Biochemist: The target is a DUF3717 domain-containing protein from Burkholderiaceae: MPSDTYSISELEIAINYWRERFPSRGDELALCPEASALATLYASMIVHAQQTFSFQEQNGRVRAALDAAYEVLQR

The starting design is a 76-residue minibinder: QNASSLDDVFRLVIVVQALAEAFESGNEELSSASREPLEKLRRRLERARREVSDPRQQKQISKAEKMAKSMLEAIQ

Modelled complex:
């Protein structure tokens, strides 16, 4: 069975999904709430040199954002 | 290599923005480990600013450069 573990690359794909769905406009890079929550996780992974993360350890906002992105992208 | 759907400019900017928000909120976990990563990000942003021709991207990069510089000064 697939593990609870996701790669940093899979996170990048999810961030880009939300970026494309709700693109920012003008000279501000204003991420939608879902992309913003995922970006916080991404920055933490970069700072701590982490290559994977646990889905179940994330808060509900992050988990919902990942679920929505991956459901569409799996098509 | 080709699996990433984020371009390099966007990737650099969103990481710096997220770190700046963590610094503002007092997130010691991120701020205490961020010096070396921030220096690398600042250098990459500086290079990207010279290579990008889109004025909106240039402005986004310049803002992120300033954020990274401010955070680095706050650390030391």
């Amino acid at each position: 069975m697939p593990s609870d573990t996701y790669s940093i690359s899979e996170l990048e794909i999810a961030i880009n999904y939300w970026r494309e769905r709700f693109p920012s406009r003008g000279d501000e890079l204003a991420l939608c709430p879902e992309a913003s929550a995922l970006a916080t996780l991404y920055a933490s992974m970069i700072v701590h040199a982490q290559q994977t993360f646990s889905f179940q350890e994330q808060n509900g906002r992050v988990r919902a954002a990942l679920d929505a992105a991956y459901e569409v992208l799996q098509r | 290599q080709n699996a990433s759907s984020l371009d390099d400019v966007f990737r650099l900017v969103i990481v710096v923005q997220a770190l700046a928000e963590a610094f503002e909120s007092g997130n010691e976990e991120l701020s205490s480990a961020s010096r070396e990563p921030l220096e690398k990000l600042r250098r990459r942003l500086e290079r990207a600013r010279r290579e990008v021709s889109d004025p909106r991207q240039q402005k986004q990069i310049s803002k992120a450069e300033k954020m990274a510089k401010s955070m680095l000064e706050a650390i030391q």

Where do they meet?

Structural biologist: The binder's first helix lies across target Leu29, Leu31, Ala39, Tyr42 and Ala43, with target Glu12 and Arg19 near its start. Its second helix meets target Val47 and His48, and its third reaches target Asp27. These structures and every change in binding are predictions, not measurements.

Biochemist: Does Ile14Val/Glu21Ala in the binder increase binding, decrease it or leave it unchanged?

Structural biologist: Predicted binding decreases sharply. In the first helix, valine keeps target Leu31 and Ala39 but loses isoleucine's reach to target Ile15 and Tyr42. Binder Glu21 only grazes target Ser36, so lost packing seems the likelier cause, though neither substitution is isolated.

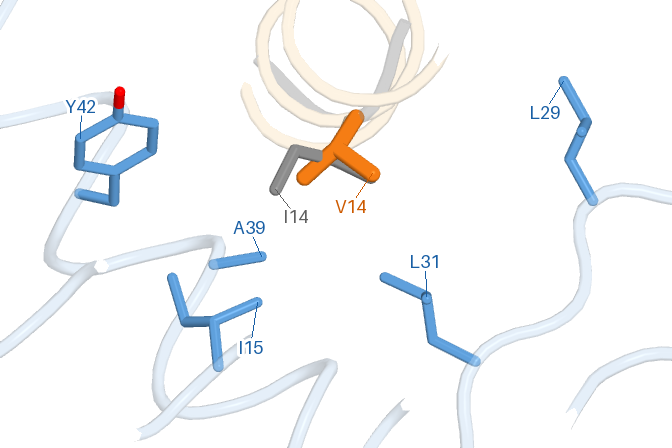
Ile14Val beside target Ile15, Leu31, Ala39 and Tyr42, with the old side chain gray, the new orange and target residues blue. Only one of the repeated predictions is pictured each time, with dashes for its possible hydrogen bonds; a bond that most other predictions lack is treated as absent in the text.

Biochemist: Would binding suffer with Glu28Ile?

Structural biologist: Yes, it is predicted to suffer. This second-helix position gains packing against target Ser44 and His48, but the binder shifts, losing contact with target Ile15 and a hydrogen bond to target Leu29. The gain apparently cannot repay those losses.

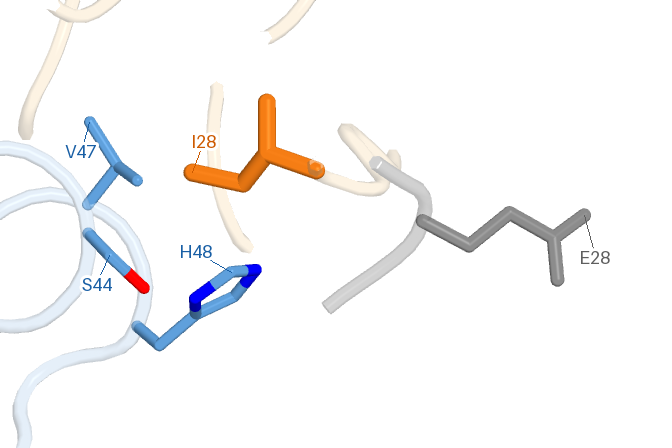
Glu28Ile near target Ser44, Val47 and His48, with the old binder overlaid on the new pose.

Biochemist: Is Arg11Leu/Gln17Met stronger, weaker or no different?

Structural biologist: About the same, as modelled. Binder Arg11's salt bridge to target Glu12 and binder Gln17's hydrogen bond to the target Leu29 backbone give way to packing on those same residues, which may compensate. The starting design remains the incumbent.

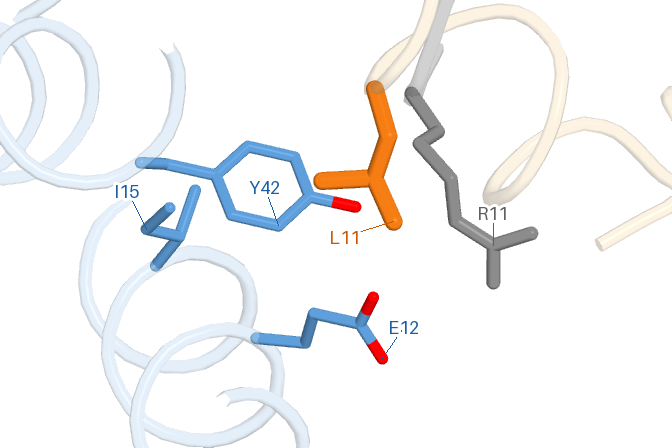
Arg11Leu beside target Glu12, Ile15 and Tyr42.

Biochemist: How would you classify the effect of Asp7Val?

Structural biologist: As a large predicted decrease. This loop aspartate pairs with target Arg19, which valine cannot do, and binder Phe10 also loses much of its packing. Either loss could contribute.

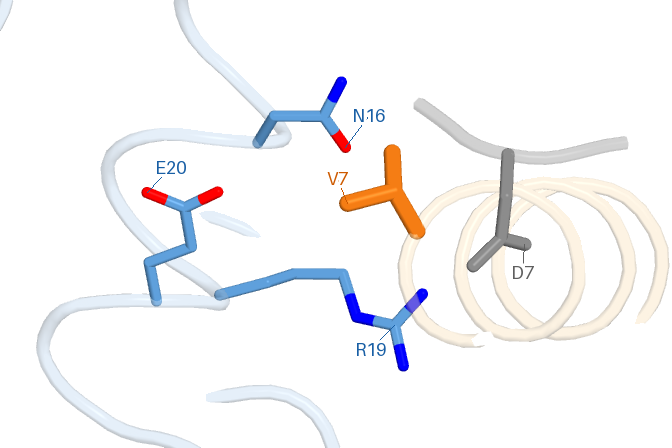
Asp7Val near target Asn16, Arg19 and Glu20.

Biochemist: If Ala18Leu were made, would binding suffer?

Structural biologist: Yes, badly, in the prediction. Both side chains touch target Ala39, but with leucine the binder moves, losing target Ile15 and the hydrogen bond to target Leu29. The first helix probably sits too close here for extra bulk.

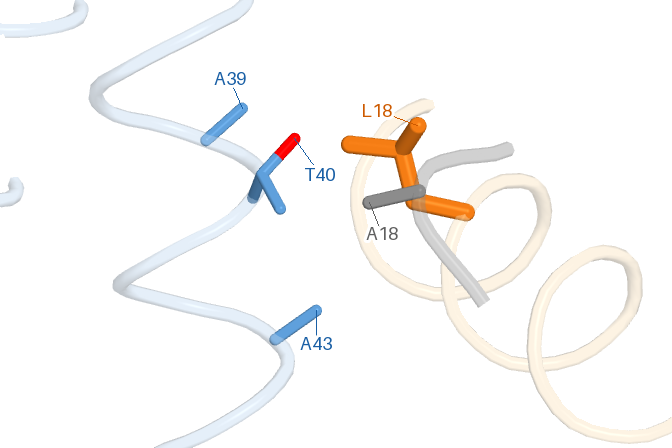
Ala18Leu beside target Ala39, Thr40 and Ala43.

Biochemist: Where does Ile14Gln fall: stronger, weaker or no change?

Structural biologist: Far weaker, by prediction. Isoleucine nestles among target Ile15, Leu31, Ala39 and Tyr42, a largely hydrophobic patch that presumably suits a polar amide poorly. The variant cannot be placed reliably, so its contacts are unknown.

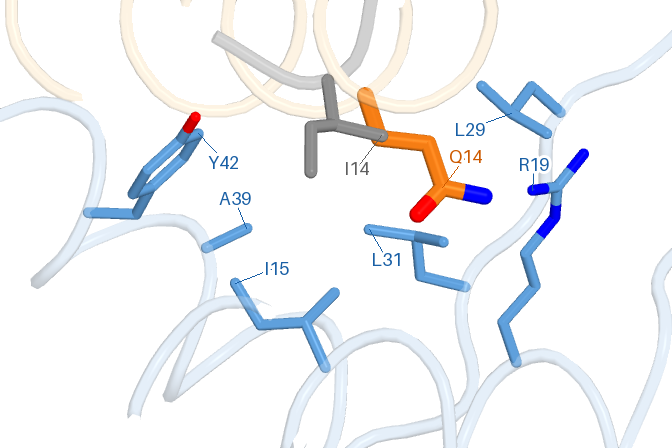
Ile14Gln, overlaid on the earlier pose, among target Ile15, Leu31, Ala39 and Tyr42.

Biochemist: Does Phe10Trp raise binding, lower it or leave it alone?

Structural biologist: Computed binding is essentially unchanged. The larger ring keeps target Arg19 and trades target Ile15, Leu29 and Leu31 for target Glu12 and Asn16. Binder Asp7 loses its salt bridge, perhaps offset by new hydrogen bonds to target His48 and Asp27.

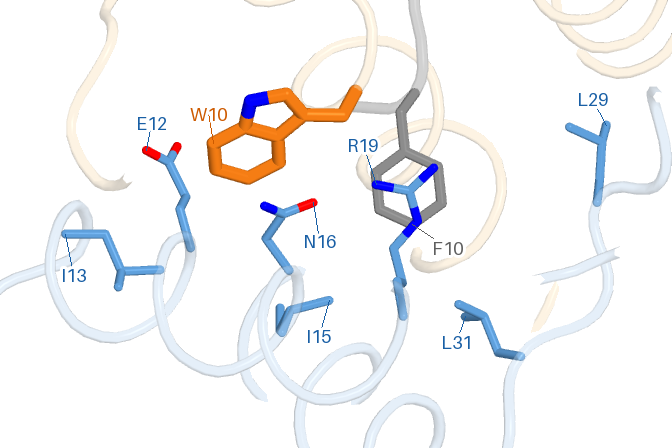
Phe10Trp among target Glu12, Asn16, Arg19, Leu29 and Leu31.

Biochemist: Would Leu30Gly cost any binding?

Structural biologist: Yes, modelled binding weakens. Leucine rests against target Ser44 and Val47, and glycine has no side chain to replace it. Glycine may also loosen the second helix.

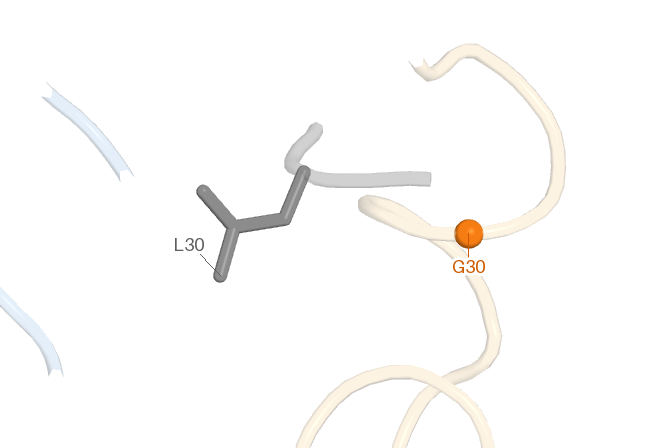
Leu30Gly, with the old binder overlaid on the new pose.

Biochemist: Stronger, weaker or no change for Phe10Glu/Ala22Gln?

Structural biologist: Much stronger in the prediction, and it becomes the incumbent. Binder Glu10 gives up the ring's hydrophobic contacts and takes over from binder Asp7 in pairing with target Arg19. Farther along the first helix, Gln22 reaches target Thr40, where alanine has no lasting contact. Binder Glu29 also gains a hydrogen bond to target His48. Charge pairing and longer reach may both help.

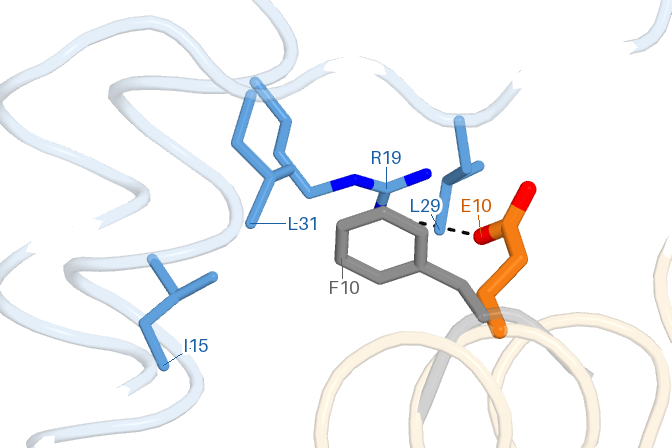
Phe10Glu beside target Ile15, Arg19, Leu29 and Leu31.

Biochemist: On that background, how would you classify Ile14Tyr/Ser34Asn?

Structural biologist: Predicted binding decreases greatly. In the incumbent, Ile14 touches target Arg19 and Leu31, and binder Ser34 touches target Val47. The variant has no trustworthy placement. Tyrosine may be too bulky, but asparagine could share the blame.

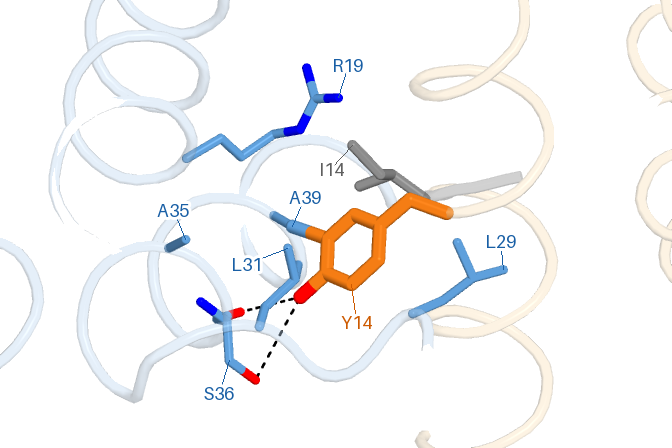
Ile14Tyr among target Arg19, Leu29, Leu31 and Ala39.

Biochemist: Would binding suffer with Val13Pro/Gln60Ala?

Structural biologist: Yes, it is expected to suffer severely. Binder Val13's packing on target Leu29 and binder Gln60's hydrogen bond to the target Asp27 backbone both vanish, and the binder shifts. Proline may distort the first helix, though its effect cannot be separated from alanine's.

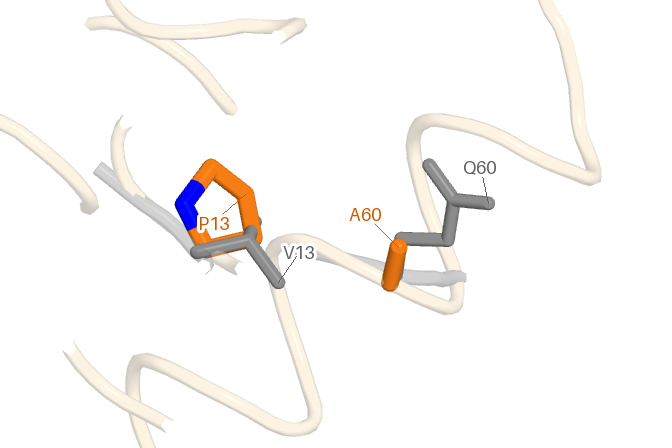
Val13Pro/Gln60Ala, with the old binder overlaid on the new pose.

Biochemist: Does Arg11Ala make a stronger binder, a weaker one or neither?

Structural biologist: A weaker one, as computed. Arginine pairs with target Glu12 and leans on target Tyr42, whereas alanine only brushes target Arg19. Binder Leu6 picks up both abandoned residues, apparently without making up the difference.

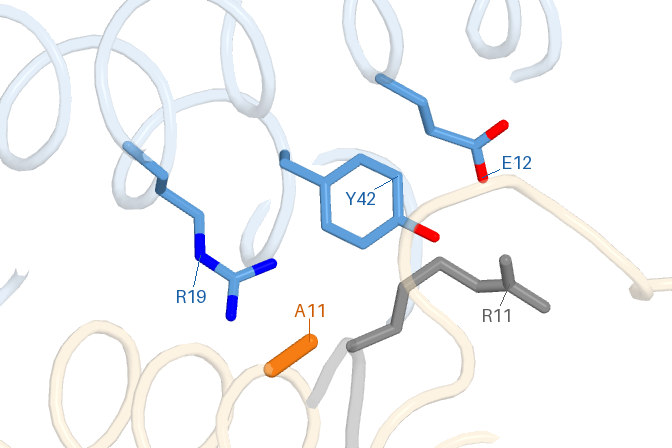
Arg11Ala near target Glu12, Arg19 and Tyr42.

Biochemist: And Arg11Tyr: increased, decreased or unchanged?

Structural biologist: Greatly decreased, by prediction. The ring meets target Ile15, Arg19 and Tyr42, but the salt bridge goes and the binder shifts, losing hydrogen bonds to target Leu29 and His48. A rigid ring may fit only by displacing the helix.

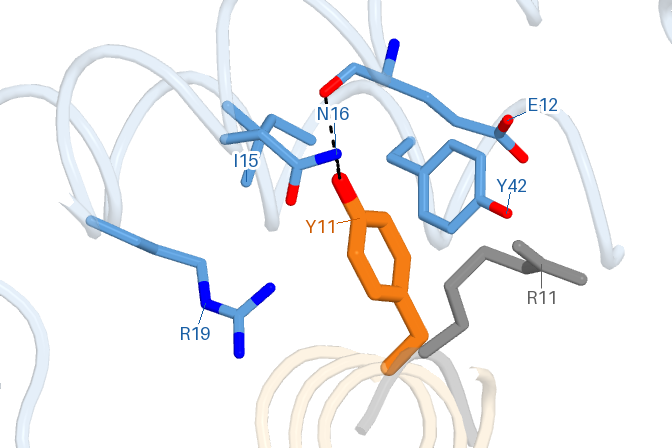
Arg11Tyr among target Glu12, Ile15, Arg19 and Tyr42.

Biochemist: Would Arg11Lys hurt binding?

Structural biologist: No, it is predicted to hold steady, and the incumbent keeps arginine. Lysine loses target Tyr42 but preserves the salt bridge to target Glu12. Together with the earlier leucine variant, this suggests that reaching that glutamate matters, by charge or possibly by packing.

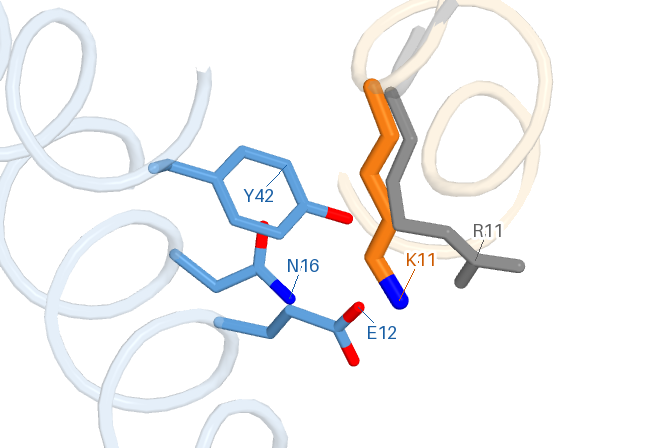
Arg11Lys beside target Glu12, Asn16 and Tyr42.

Biochemist: Which bin takes Gln22Asp: stronger, weaker or no change?

Structural biologist: Far weaker, as modelled. The shorter aspartate hardly reaches target Thr40, and binder Glu29 loses its hydrogen bond to target His48. Glutamine's length or neutrality therefore seems valuable here.

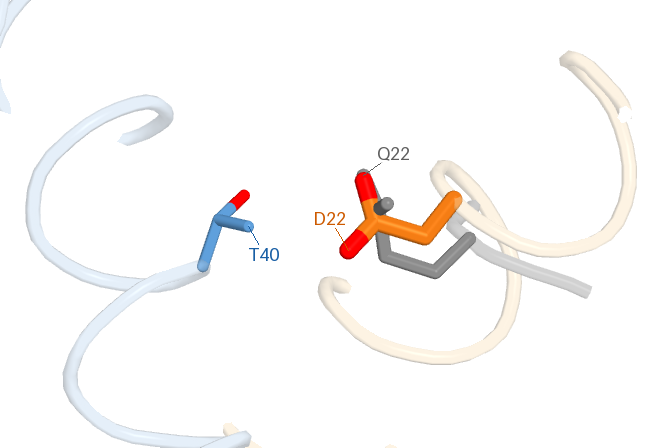
Gln22Asp beside target Thr40.

Biochemist: Does Val15Thr increase binding, decrease it or leave it unchanged?

Structural biologist: Predicted binding increases, making this the incumbent. Threonine, similar in shape to valine, keeps target Ala43 and Ile46 but loses target Tyr42, while binder Leu6 gains target Glu12. The contacts do not clearly explain the improvement.

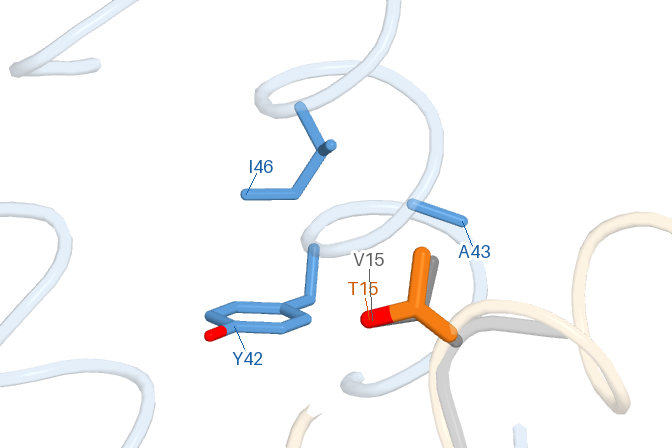
Val15Thr beside target Tyr42, Ala43 and Ile46.

Biochemist: If Ser5Arg were added, would binding suffer?

Structural biologist: Yes, heavily, according to the prediction. This loop serine skims target Glu12, Ile13 and Asn16, while arginine finds no stable partner. The second helix also loses its hydrogen bond to target His48 and packing on target Ser44. Why the penalty is so large is unclear.

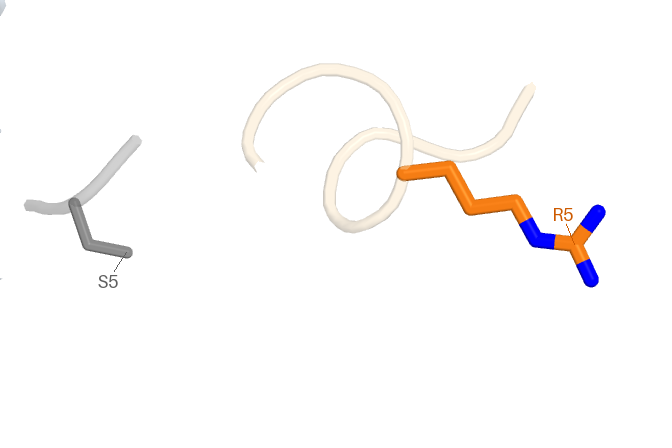
Ser5Arg, with the old binder overlaid on the new pose.

Biochemist: Which design is best overall?

Structural biologist: Phe10Glu/Val15Thr/Ala22Gln, predicted to bind far better than the start: QNASSLDDVERLVITVQALAEQFESGNEELSSASREPLEKLRRRLERARREVSDPRQQKQISKAEKMAKSMLEAIQ

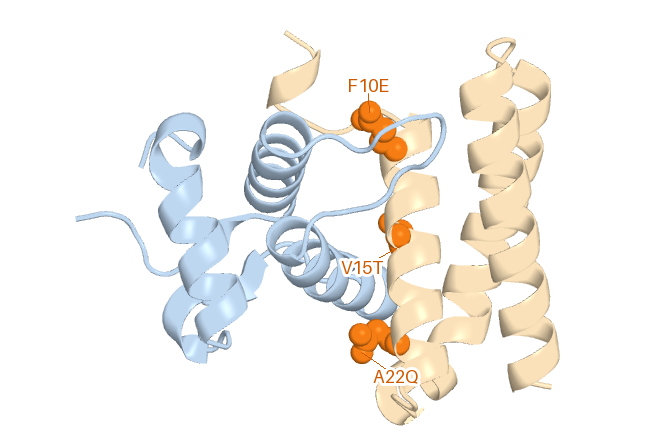
The final complex, with the target pale blue, the binder pale orange and the Phe10Glu/Val15Thr/Ala22Gln side chains as orange spheres.

Biochemist: What does this target want from a binder?

Structural biologist: The predictions favor a first helix with complementary charges: binder Glu10 for target Arg19, and arginine or lysine at binder position 11 for target Glu12. Along that helix, they favor Val13 against target Leu29, hydrophobic Ile14 against target Leu31, small Ala18 against target Ala39, Thr15 against target Ala43 and Ile46, and Gln22 reaching target Thr40. Binder Leu30 adds packing on target Val47, binder Glu29 bonds to target His48, and binder Arg56, Lys59 and Gln60 engage target Asp27.

On the binder, they disfavor glutamine at 14, and probably smaller or aromatic residues there, along with bulk at 18, alanine or tyrosine at 11, aspartate at 22, and glycine or probably proline at helical contacts. Arg5 and Val7 in the binder's opening loop also fare poorly, as do added hydrophobic contacts that shift the whole binder.